Researcher: The binder covers a mostly helical surface of NADH-quinone oxidoreductase subunit E, from a Gammaproteobacteria bacterium, where nonpolar and aromatic side chains lie among polar ones.

The target is: MLKRVREDQSKSGSSPSDRHSELTRFVDRVGGLMHALNWLKEEYGYVDASWIPTLADVFNISQAEVRGVISFYHDFKLKPPAVHTIKICQAEACQSLGARQLTKDIEAKFGTNLGSRTSDNRVELEAIYCLGLCAVGPSVQVDDRLIARATPDSVSLSIE

The starting minibinder is: DSKMKLLKQMIEYIDWSKSEIAFLGKKIANGTASESEISKFIRYKRKLKNAERFAKYFIKQLQ

Predicted structure:
């Protein structure tokens, strides 16, 4: 069973003073900022942007610097993941096999654009660049499953 | 100077990570590491690589 961020009781019950207390235990640790960020990811599945002011205050750095660390790391996200993540290959080899039109068709089918998510938080669309998969393109990854020669229908069926 | 404070945090985390990896590596080599410790070793090596990449990037931004 996958852990999802839908269980946000700790988040909804946290006040700014509670958040400050939760983070101050990391201040005396060597490299405490990274330990605090890793703790947030483990506890909540992502780093909610509302923690950034408290992180900056506790570690006495700017909010822009906290945001810079979070955005540089692939492992940290500022929003909970959607129920399904559809990654569509944008590599030039996949474009020659129809990935541009596939992308447009998927965007229309789910009602959202590449780089965005549906309003009900069920689907998010991301760009990826295939390494070694372009011979079987257009390639799409839905959650952990790779779909070769993807169509809008095969992608839609994979999340039902 | 918040930029220098961030750099200090990152260097400290890198140093801590290297120390933990060395300790766990000894346990793996000696055959005394648990499955949890082996998983931790792999995880820490990945996080260290990311932290070193960020630190190199950040140092370039300071120059």
């Amino acid at each position: 069973m996958l852990k999802r961020v839908r269980e946000d009781q700790s988040k909804s019950g946290s006040s700014p003073s509670d958040r400050h207390s939760e983070l101050t235990r990391f201040v005396d640790r060597v490299g405490g900022l990274m330990h605090a960020l890793n703790w947030l990811k483990e506890e909540y599945g992502y780093v909610d942007a509302s923690w950034i002011p408290t992180l900056a205050d506790v570690f006495n750095i700017s909010q822009a610097e906290v945001r810079g660390v979070i955005s540089f790391y692939h492992d940290f996200k500022l929003k909970p993941p959607a129920v399904h993540t559809i990654k569509i290959c944008q590599a030039e080899a996949c474009q020659s096999l129809g990935a541009r039109q596939l992308t447009k068709d998927i965007e229309a089918k789910f009602g959202t654009n590449l780089g965005s998510r549906t309003s009900d938080n069920r689907v998010e669309l991301e760009a990826i660049y295939c390494l070694g998969l372009c011979a079987v393109g257009p390639s799409v990854q839905v959650d952990d499953r790779l779909i070769a020669r993807a169509t809008p229908d095969s992608v839609s069926l994979s999340i039902e | 100077d918040s930029k220098m404070k961030l750099l200090k945090q990152m260097i400290e985390y890198i140093d801590w990570s290297k120390s933990e990896i060395a300790f766990l590596g000894k346990k793996i080599a000696n055959g005394t590491a648990s499955e949890s410790e082996i998983s931790k070793f792999i995880r820490y090596k990945r996080k260290l690589k990311n932290a070193e990449r960020f630190a190199k990037y950040f140092i370039k931004q300071l120059q």

How does it sit there?

Modeller: Every structure and outcome here is a model's prediction, and none is an assay measurement. The binder's first helix runs across target residues V30 to N38 and I61 to V69, while its second rests on the target's F72 and Y73. Each variant is compared with the baseline, the best design so far.

Researcher: What happens with K5N and E12R in the first helix and A51M in the second?

Modeller: The calculation strongly disfavors that variant. In the baseline, K5 lies against target N60, E12 meets target V30 and G31, and A51's backbone hydrogen-bonds to target Y73. The variant has no reliable pose, so its contacts cannot tell us which substitution is responsible.

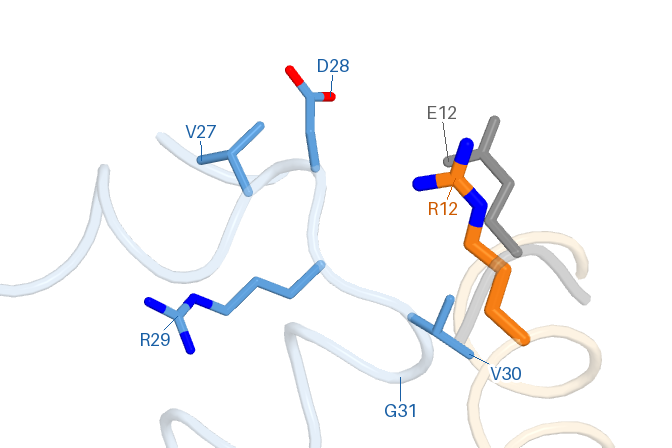
E12R near target V30 and G31, with the old side chain gray, the new one orange and target residues blue. Here and below, any dashes link polar atoms that lie close in one sampled model; the text follows the consensus of the predictions, so the two can differ.

Researcher: And S2T in the first helix, with R53L, F54L and Y57E in the second?

Modeller: These are also strongly disfavored, and the binder's placement becomes uncertain. S2 normally hydrogen-bonds to target E65, and the other three all lean on target F72. Removing two rings and adding an acid may weaken that nonpolar cover.

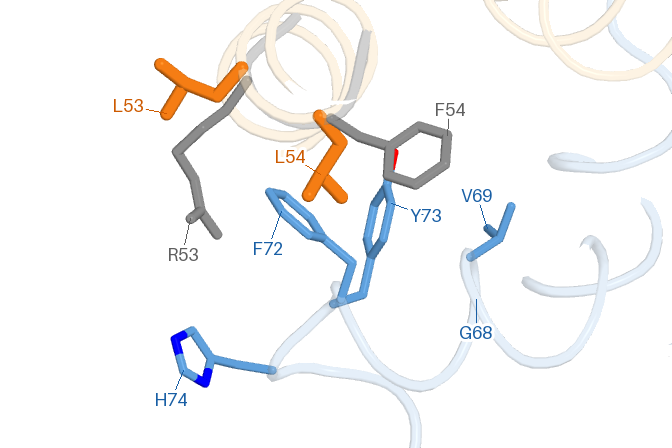
F54L and R53L, overlaid on the earlier pose, near target V69, F72 and Y73.

Researcher: What about K47Y alone, in the second helix?

Modeller: It is strongly favored by the calculation and becomes the baseline. The lysine only grazes target N38. The tyrosine nestles against target M34, N38, Y73, D75 and F76, hydrogen-bonding to N38 and, through its backbone, to Y73. Binder R43 also gains a bond to N38, although binder F54 loses touch with Y73. A ring with a polar tip seems well suited to this partly aromatic, partly polar site.

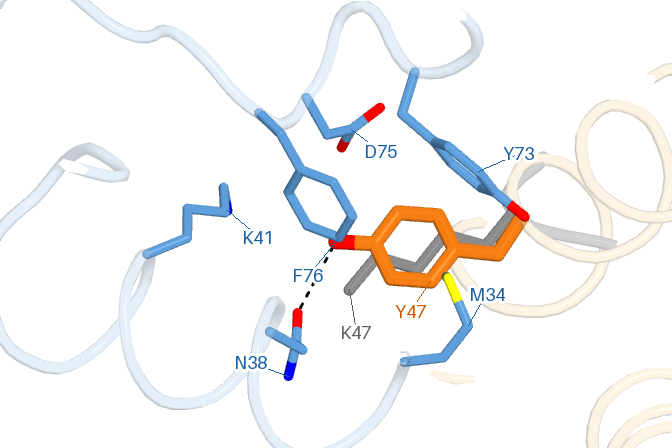
K47Y, with the old binder overlaid on the new pose, among target M34, N38, Y73, D75 and F76.

Researcher: How does W16Y fare in the first helix?

Modeller: The calculation disfavors it. Either ring rests on target H35, so the local contact explains little. Elsewhere, binder Y13 gains a hydrogen bond to target N38 while binder R43 loses its own, and Y47's backbone lets go of target Y73. We keep the K47Y baseline.

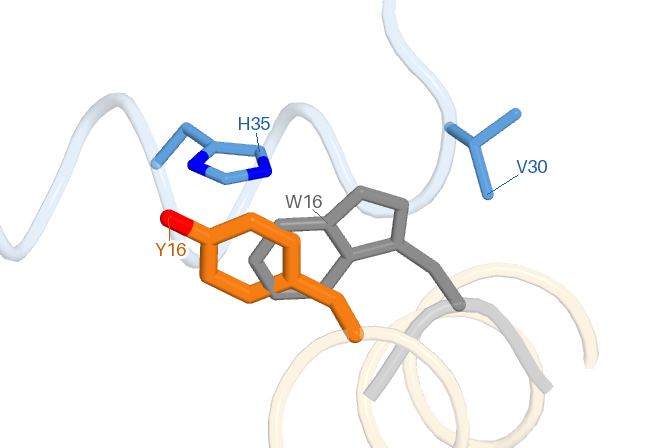
W16Y beside target V30 and H35.

Researcher: Suppose we combine E12D in the first helix with R43K and A55L in the second.

Modeller: That variant is favored, and all three substitutions carry forward. D12 still touches target V30 but gives up the hydrogen bond to G31's backbone. K43 keeps the bond to target N38 and adds a salt bridge with target E42. Neither alanine nor leucine at 55 steadily touches the target. The new charge pair is a plausible reason, but it is not tested separately.

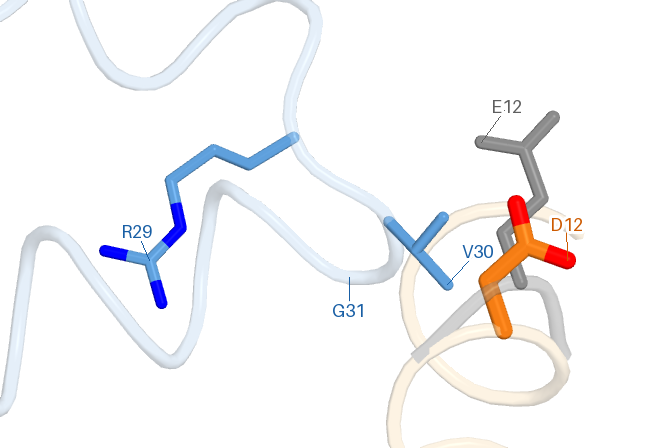
E12D beside target R29, V30 and G31.

Researcher: What of D12V, Y47F and N50W?

Modeller: Together they are strongly disfavored, with no dependable pose. In the baseline, D12 touches target V30, and N50 in the second helix lies against target F72 and Y73. Phenylalanine at 47 lacks the hydroxyl that can bond to target N38, and tryptophan may crowd position 50, but either explanation is an inference.

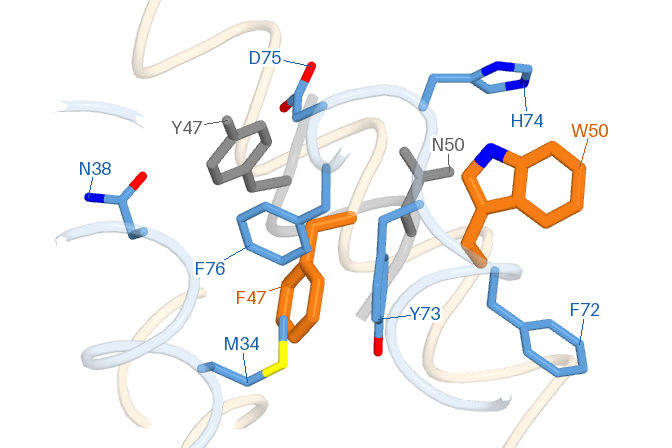
Y47F and N50W near target N38, F72, Y73 and D75.

Researcher: Take K3F in the first helix, with E35Y, I42L and R46V in the second.

Modeller: The calculation comes out heavily against them. Valine removes R46's salt bridge with target D75, and L42 only brushes target L133, where isoleucine sits snugly. Binder Y47 also trades target N38 for D75. F3 gains a backbone bond to target E65, while Y35 loses the glutamate's faint contact with target L146. The second helix's loosened hold may account for the result.

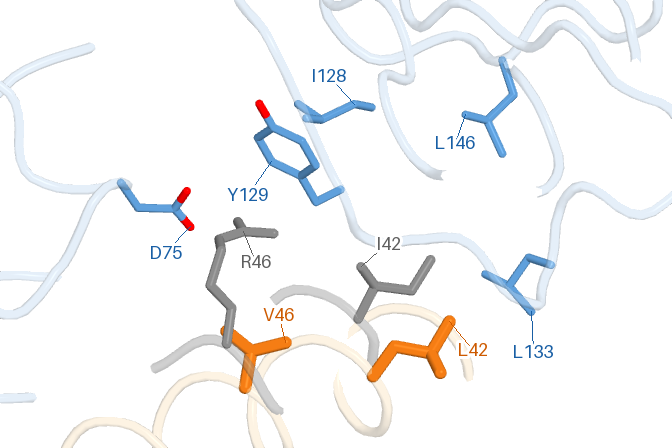
I42L and R46V near target D75, L133 and L146.

Researcher: And L6Y in the first helix, with K45L and N50F in the second?

Modeller: This variant is strongly disfavored and cannot be placed with confidence. Baseline L6 fits against target I61, E65 and V69, K45 against target L131, and N50 against target F72 and Y73. Two added rings could disturb that fit, though no new contacts are available to show it.

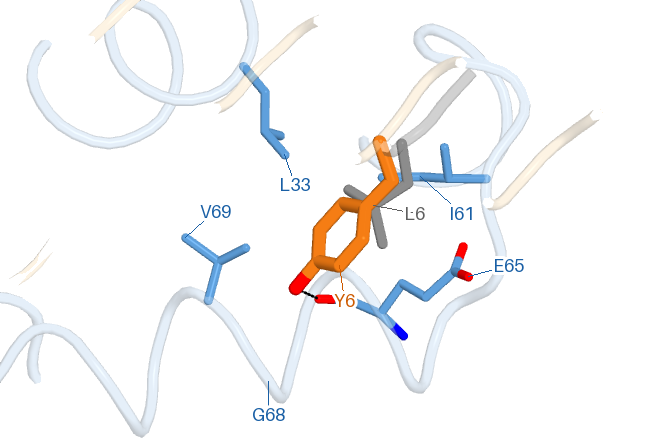
L6Y near target L33, I61, E65 and V69.

Researcher: What does F54Q do by itself?

Modeller: The calculation strongly disfavors it, and no convincing pose remains. F54, in the second helix, covers target G68, V69 and F72. Glycine's lack of a side chain leaves room for a ring beside the two nonpolar residues, and a polar, flexible glutamine probably cannot replace that packing.

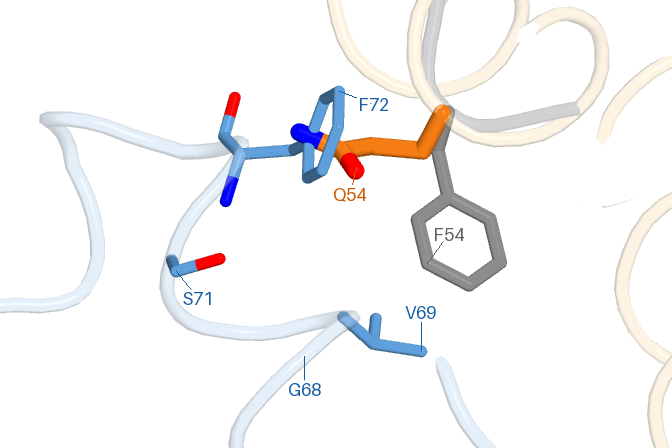
F54Q, overlaid on the earlier pose, near target G68, V69 and F72.

Researcher: How about Q9E, D12E, E35Y and K43E?

Modeller: That combination is disfavored. In the first helix, E9 keeps glutamine's hydrogen bonds to the backbone of target G32 and L33, and E12 regains the bond to target G31. Y35 has no lasting contact. E43 exchanges lysine's bonds to target N38 and E42 for a salt bridge with target K41, but sits near the target's acidic E42 and D75. Repulsion there may outweigh the gains.

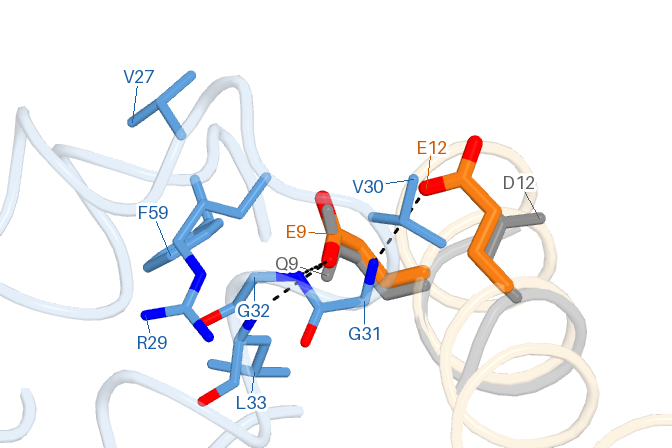
Q9E and D12E near target V30, G31, G32 and L33.

Researcher: What follows from S2E, L6Y and K43R?

Modeller: They are strongly disfavored by the calculation, leaving the pose unresolved. S2E puts an acid where serine bonds to target E65, which could repel, and L6Y adds bulk beside target I61 and V69. Arginine at 43, where lysine bonds to target N38 and E42, appears in earlier baselines, so it seems a less likely cause.

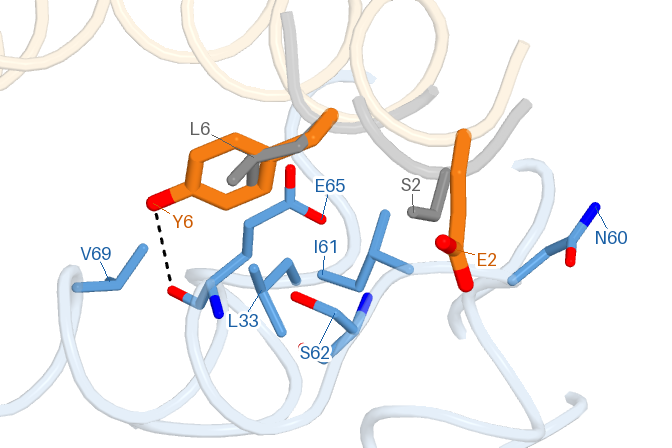
L6Y and S2E near target I61, E65 and V69.

Researcher: Consider S2Y, K3H, N50F and Y57I.

Modeller: The calculation disfavors this set. Y2 spreads over target N60, I61 and S62 but loses serine's bond to target E65, which H3 now bonds to instead. F50 extends its packing to target H74, and I57 stays on target F72. Meanwhile binder M10 loses target V69, and binder F54 loses target G68, so the added bulk may unsettle the central packing.

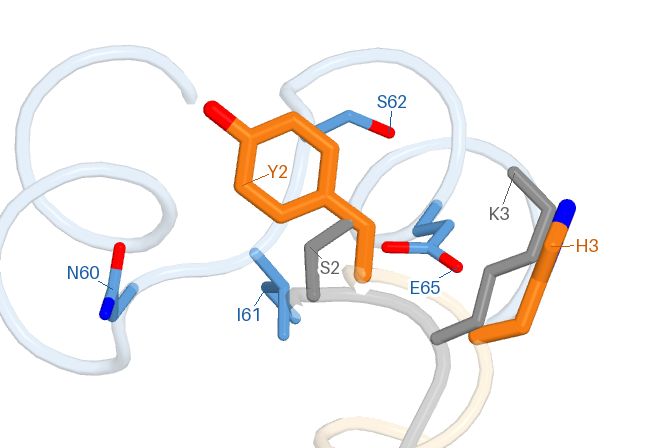
S2Y and K3H near target N60, I61, S62 and E65.

Researcher: What about W16Y together with N50D, A51G and Y57A?

Modeller: The variant is favored by the calculation and becomes the baseline. Like asparagine, D50 lies against target F72 and Y73, but it also hydrogen-bonds to the side chain and backbone of target H74, despite the like charge of target D75 nearby. G51 loses the backbone bond to Y73, while Y16 and A57 stay on target H35 and F72. Binder S39 and K45 gain bonds to the backbone of target D144 and L131, respectively. Since W16Y alone is disfavored, the benefit probably comes from the other substitutions or the combination.

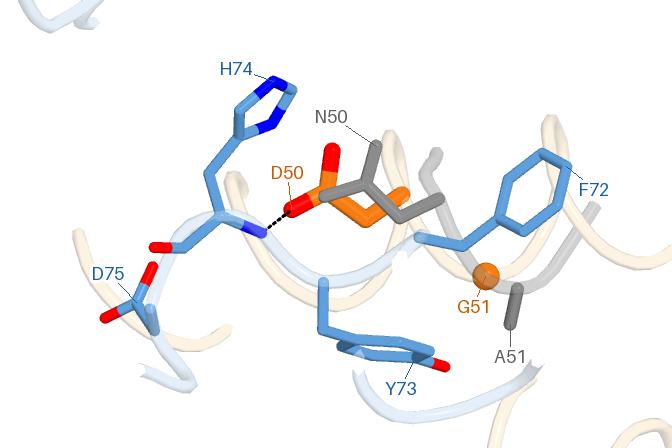
N50D and A51G near target F72, Y73, H74 and D75.

Researcher: And K3E and M10F in the first helix, with S39T and D50E in the second?

Modeller: These are strongly disfavored. Position 3 still only skims target E65. F10 keeps target V69 and Y73 but loses methionine's contact with M34, T39 drops the bond to target D144, and E50 retains only its packing on Y73. Binder K43 also loses target N38 and E42. The cost may be spread across both helices.

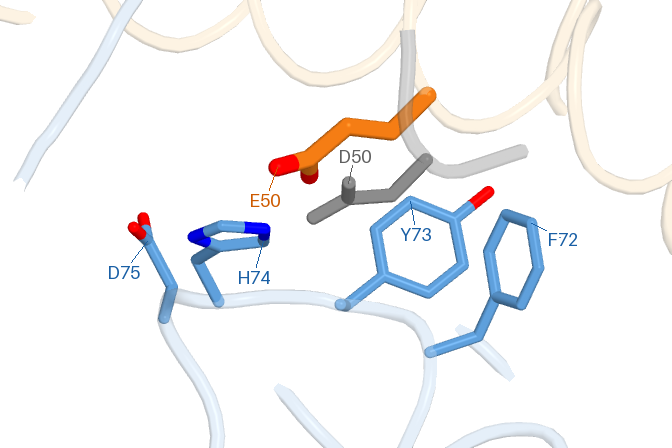
D50E near target F72, Y73, H74 and D75.

Researcher: How do Q9E, R46K and F54E fare?

Modeller: The calculation strongly disfavors them and gives no trustworthy pose. Baseline Q9 bonds to the backbone of target G32 and L33, and R46 to target D75 and Q141, a pairing lysine may not reproduce. F54E puts a charge on the patch around target V69 and F72. Given the F54Q result, it is the leading suspect.

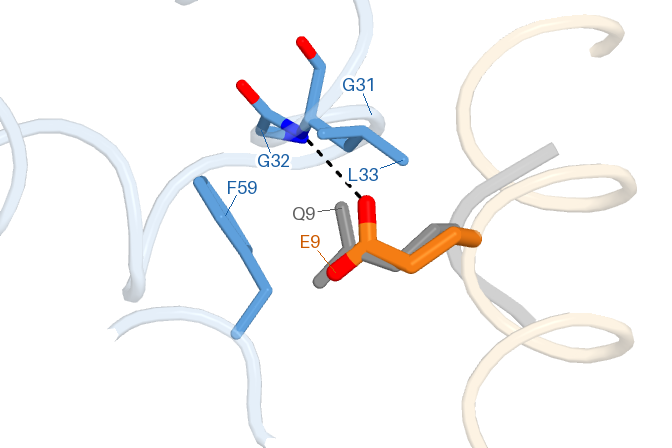
Q9E near target G31, G32, L33 and F59.

Researcher: What about K3Y alone?

Modeller: It is neither favored nor disfavored, so the baseline stays. Lysine and tyrosine both make only glancing contact with target E65, suggesting that this side chain contributes little.

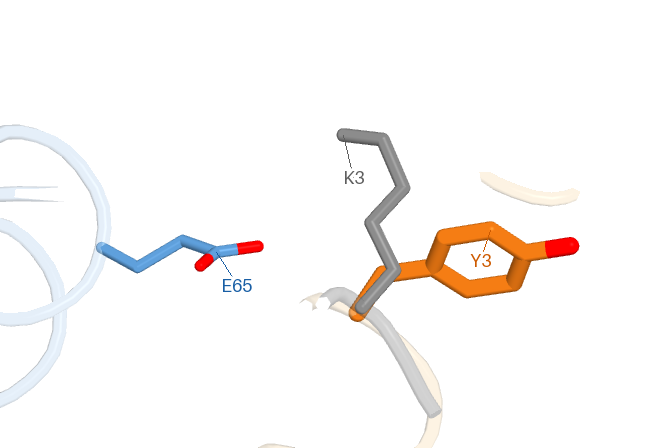
K3Y beside target E65.

Researcher: And L6Y, I42L and D50G?

Modeller: The variant is disfavored. Y6 keeps leucine's partners and adds a bond to target E65's backbone, but binder S2 loses target I61 and E65. L42 shifts from target L133 and Q141 to L131 and L146. G50 gives up aspartate's bonds to target H74 and hardly reaches F72 or Y73. Those losses may outweigh the new contacts.

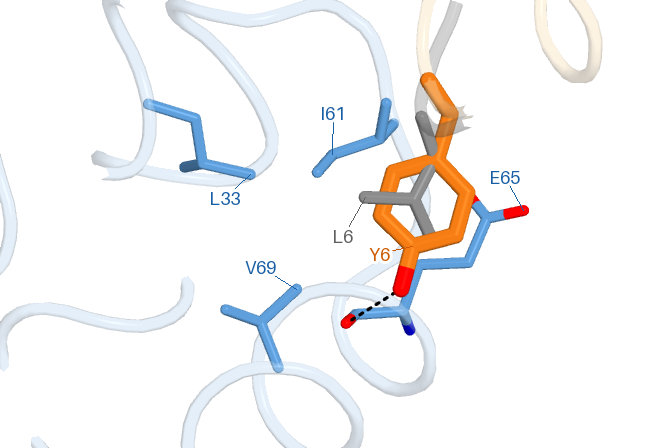
L6Y near target L33, I61, E65 and V69.

Researcher: What does D50E do on its own?

Modeller: The calculation disfavors it. Glutamate still meets target F72, Y73 and the backbone of H74, but loses the bond to that histidine's side chain. Binder K43 also loses target N38 and E42, and binder R46 loses target Q141. With the charge unchanged, the extra carbon appears to spoil the geometry.

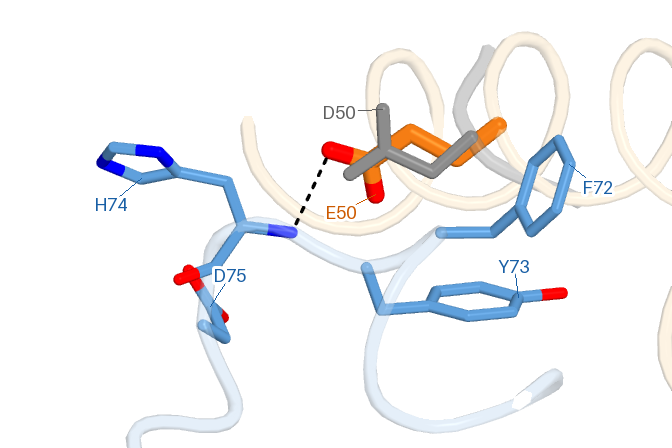
D50E beside target F72, Y73, H74 and D75.

Researcher: Which design comes out best overall?

Modeller: The one carrying E12D, W16Y, R43K, K47Y, N50D, A51G, A55L and Y57A. The calculation strongly favors it over the start, and its predicted interface is confident.

Its sequence is: DSKMKLLKQMIDYIDYSKSEIAFLGKKIANGTASESEISKFIKYKRYLKDGERFLKAFIKQLQ

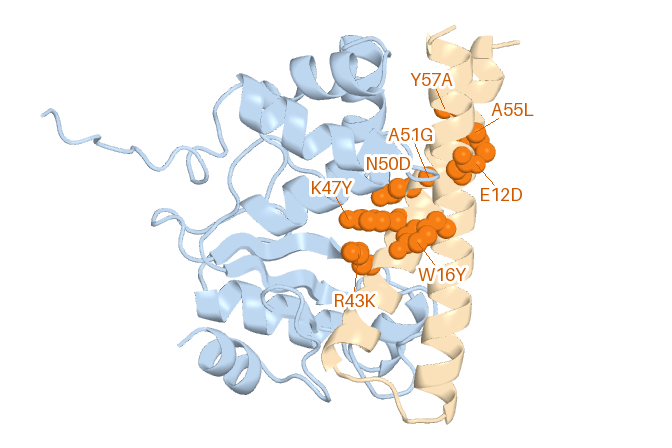
The final complex, with the target pale blue, the binder pale orange and side chains that differ from the start as orange spheres.

Researcher: So what does this target want from a binder?

Modeller: The predictions favor tyrosine at binder position 47, between target N38 and the rings of Y73 and F76, and phenylalanine at 54, over target G68, V69 and F72. At 50 they prefer aspartate to the longer glutamate, apparently for its fit to target H74. Single substitutions support those three choices.

With less direct support, they favor positive side chains at binder 43 and 46, facing target E42 and D75, and isoleucine at 42, against target L133. Along the first helix, the preferred design keeps a small hydrogen-bonding S2, nonpolar L6 and M10, Q9 reaching the target backbone, and rings at 13 and 16 beside target H35. They argue against polar replacements at 54 and, more tentatively, against an acid at 43, losing the charge at 46, or extra bulk at 2, 6 and 10.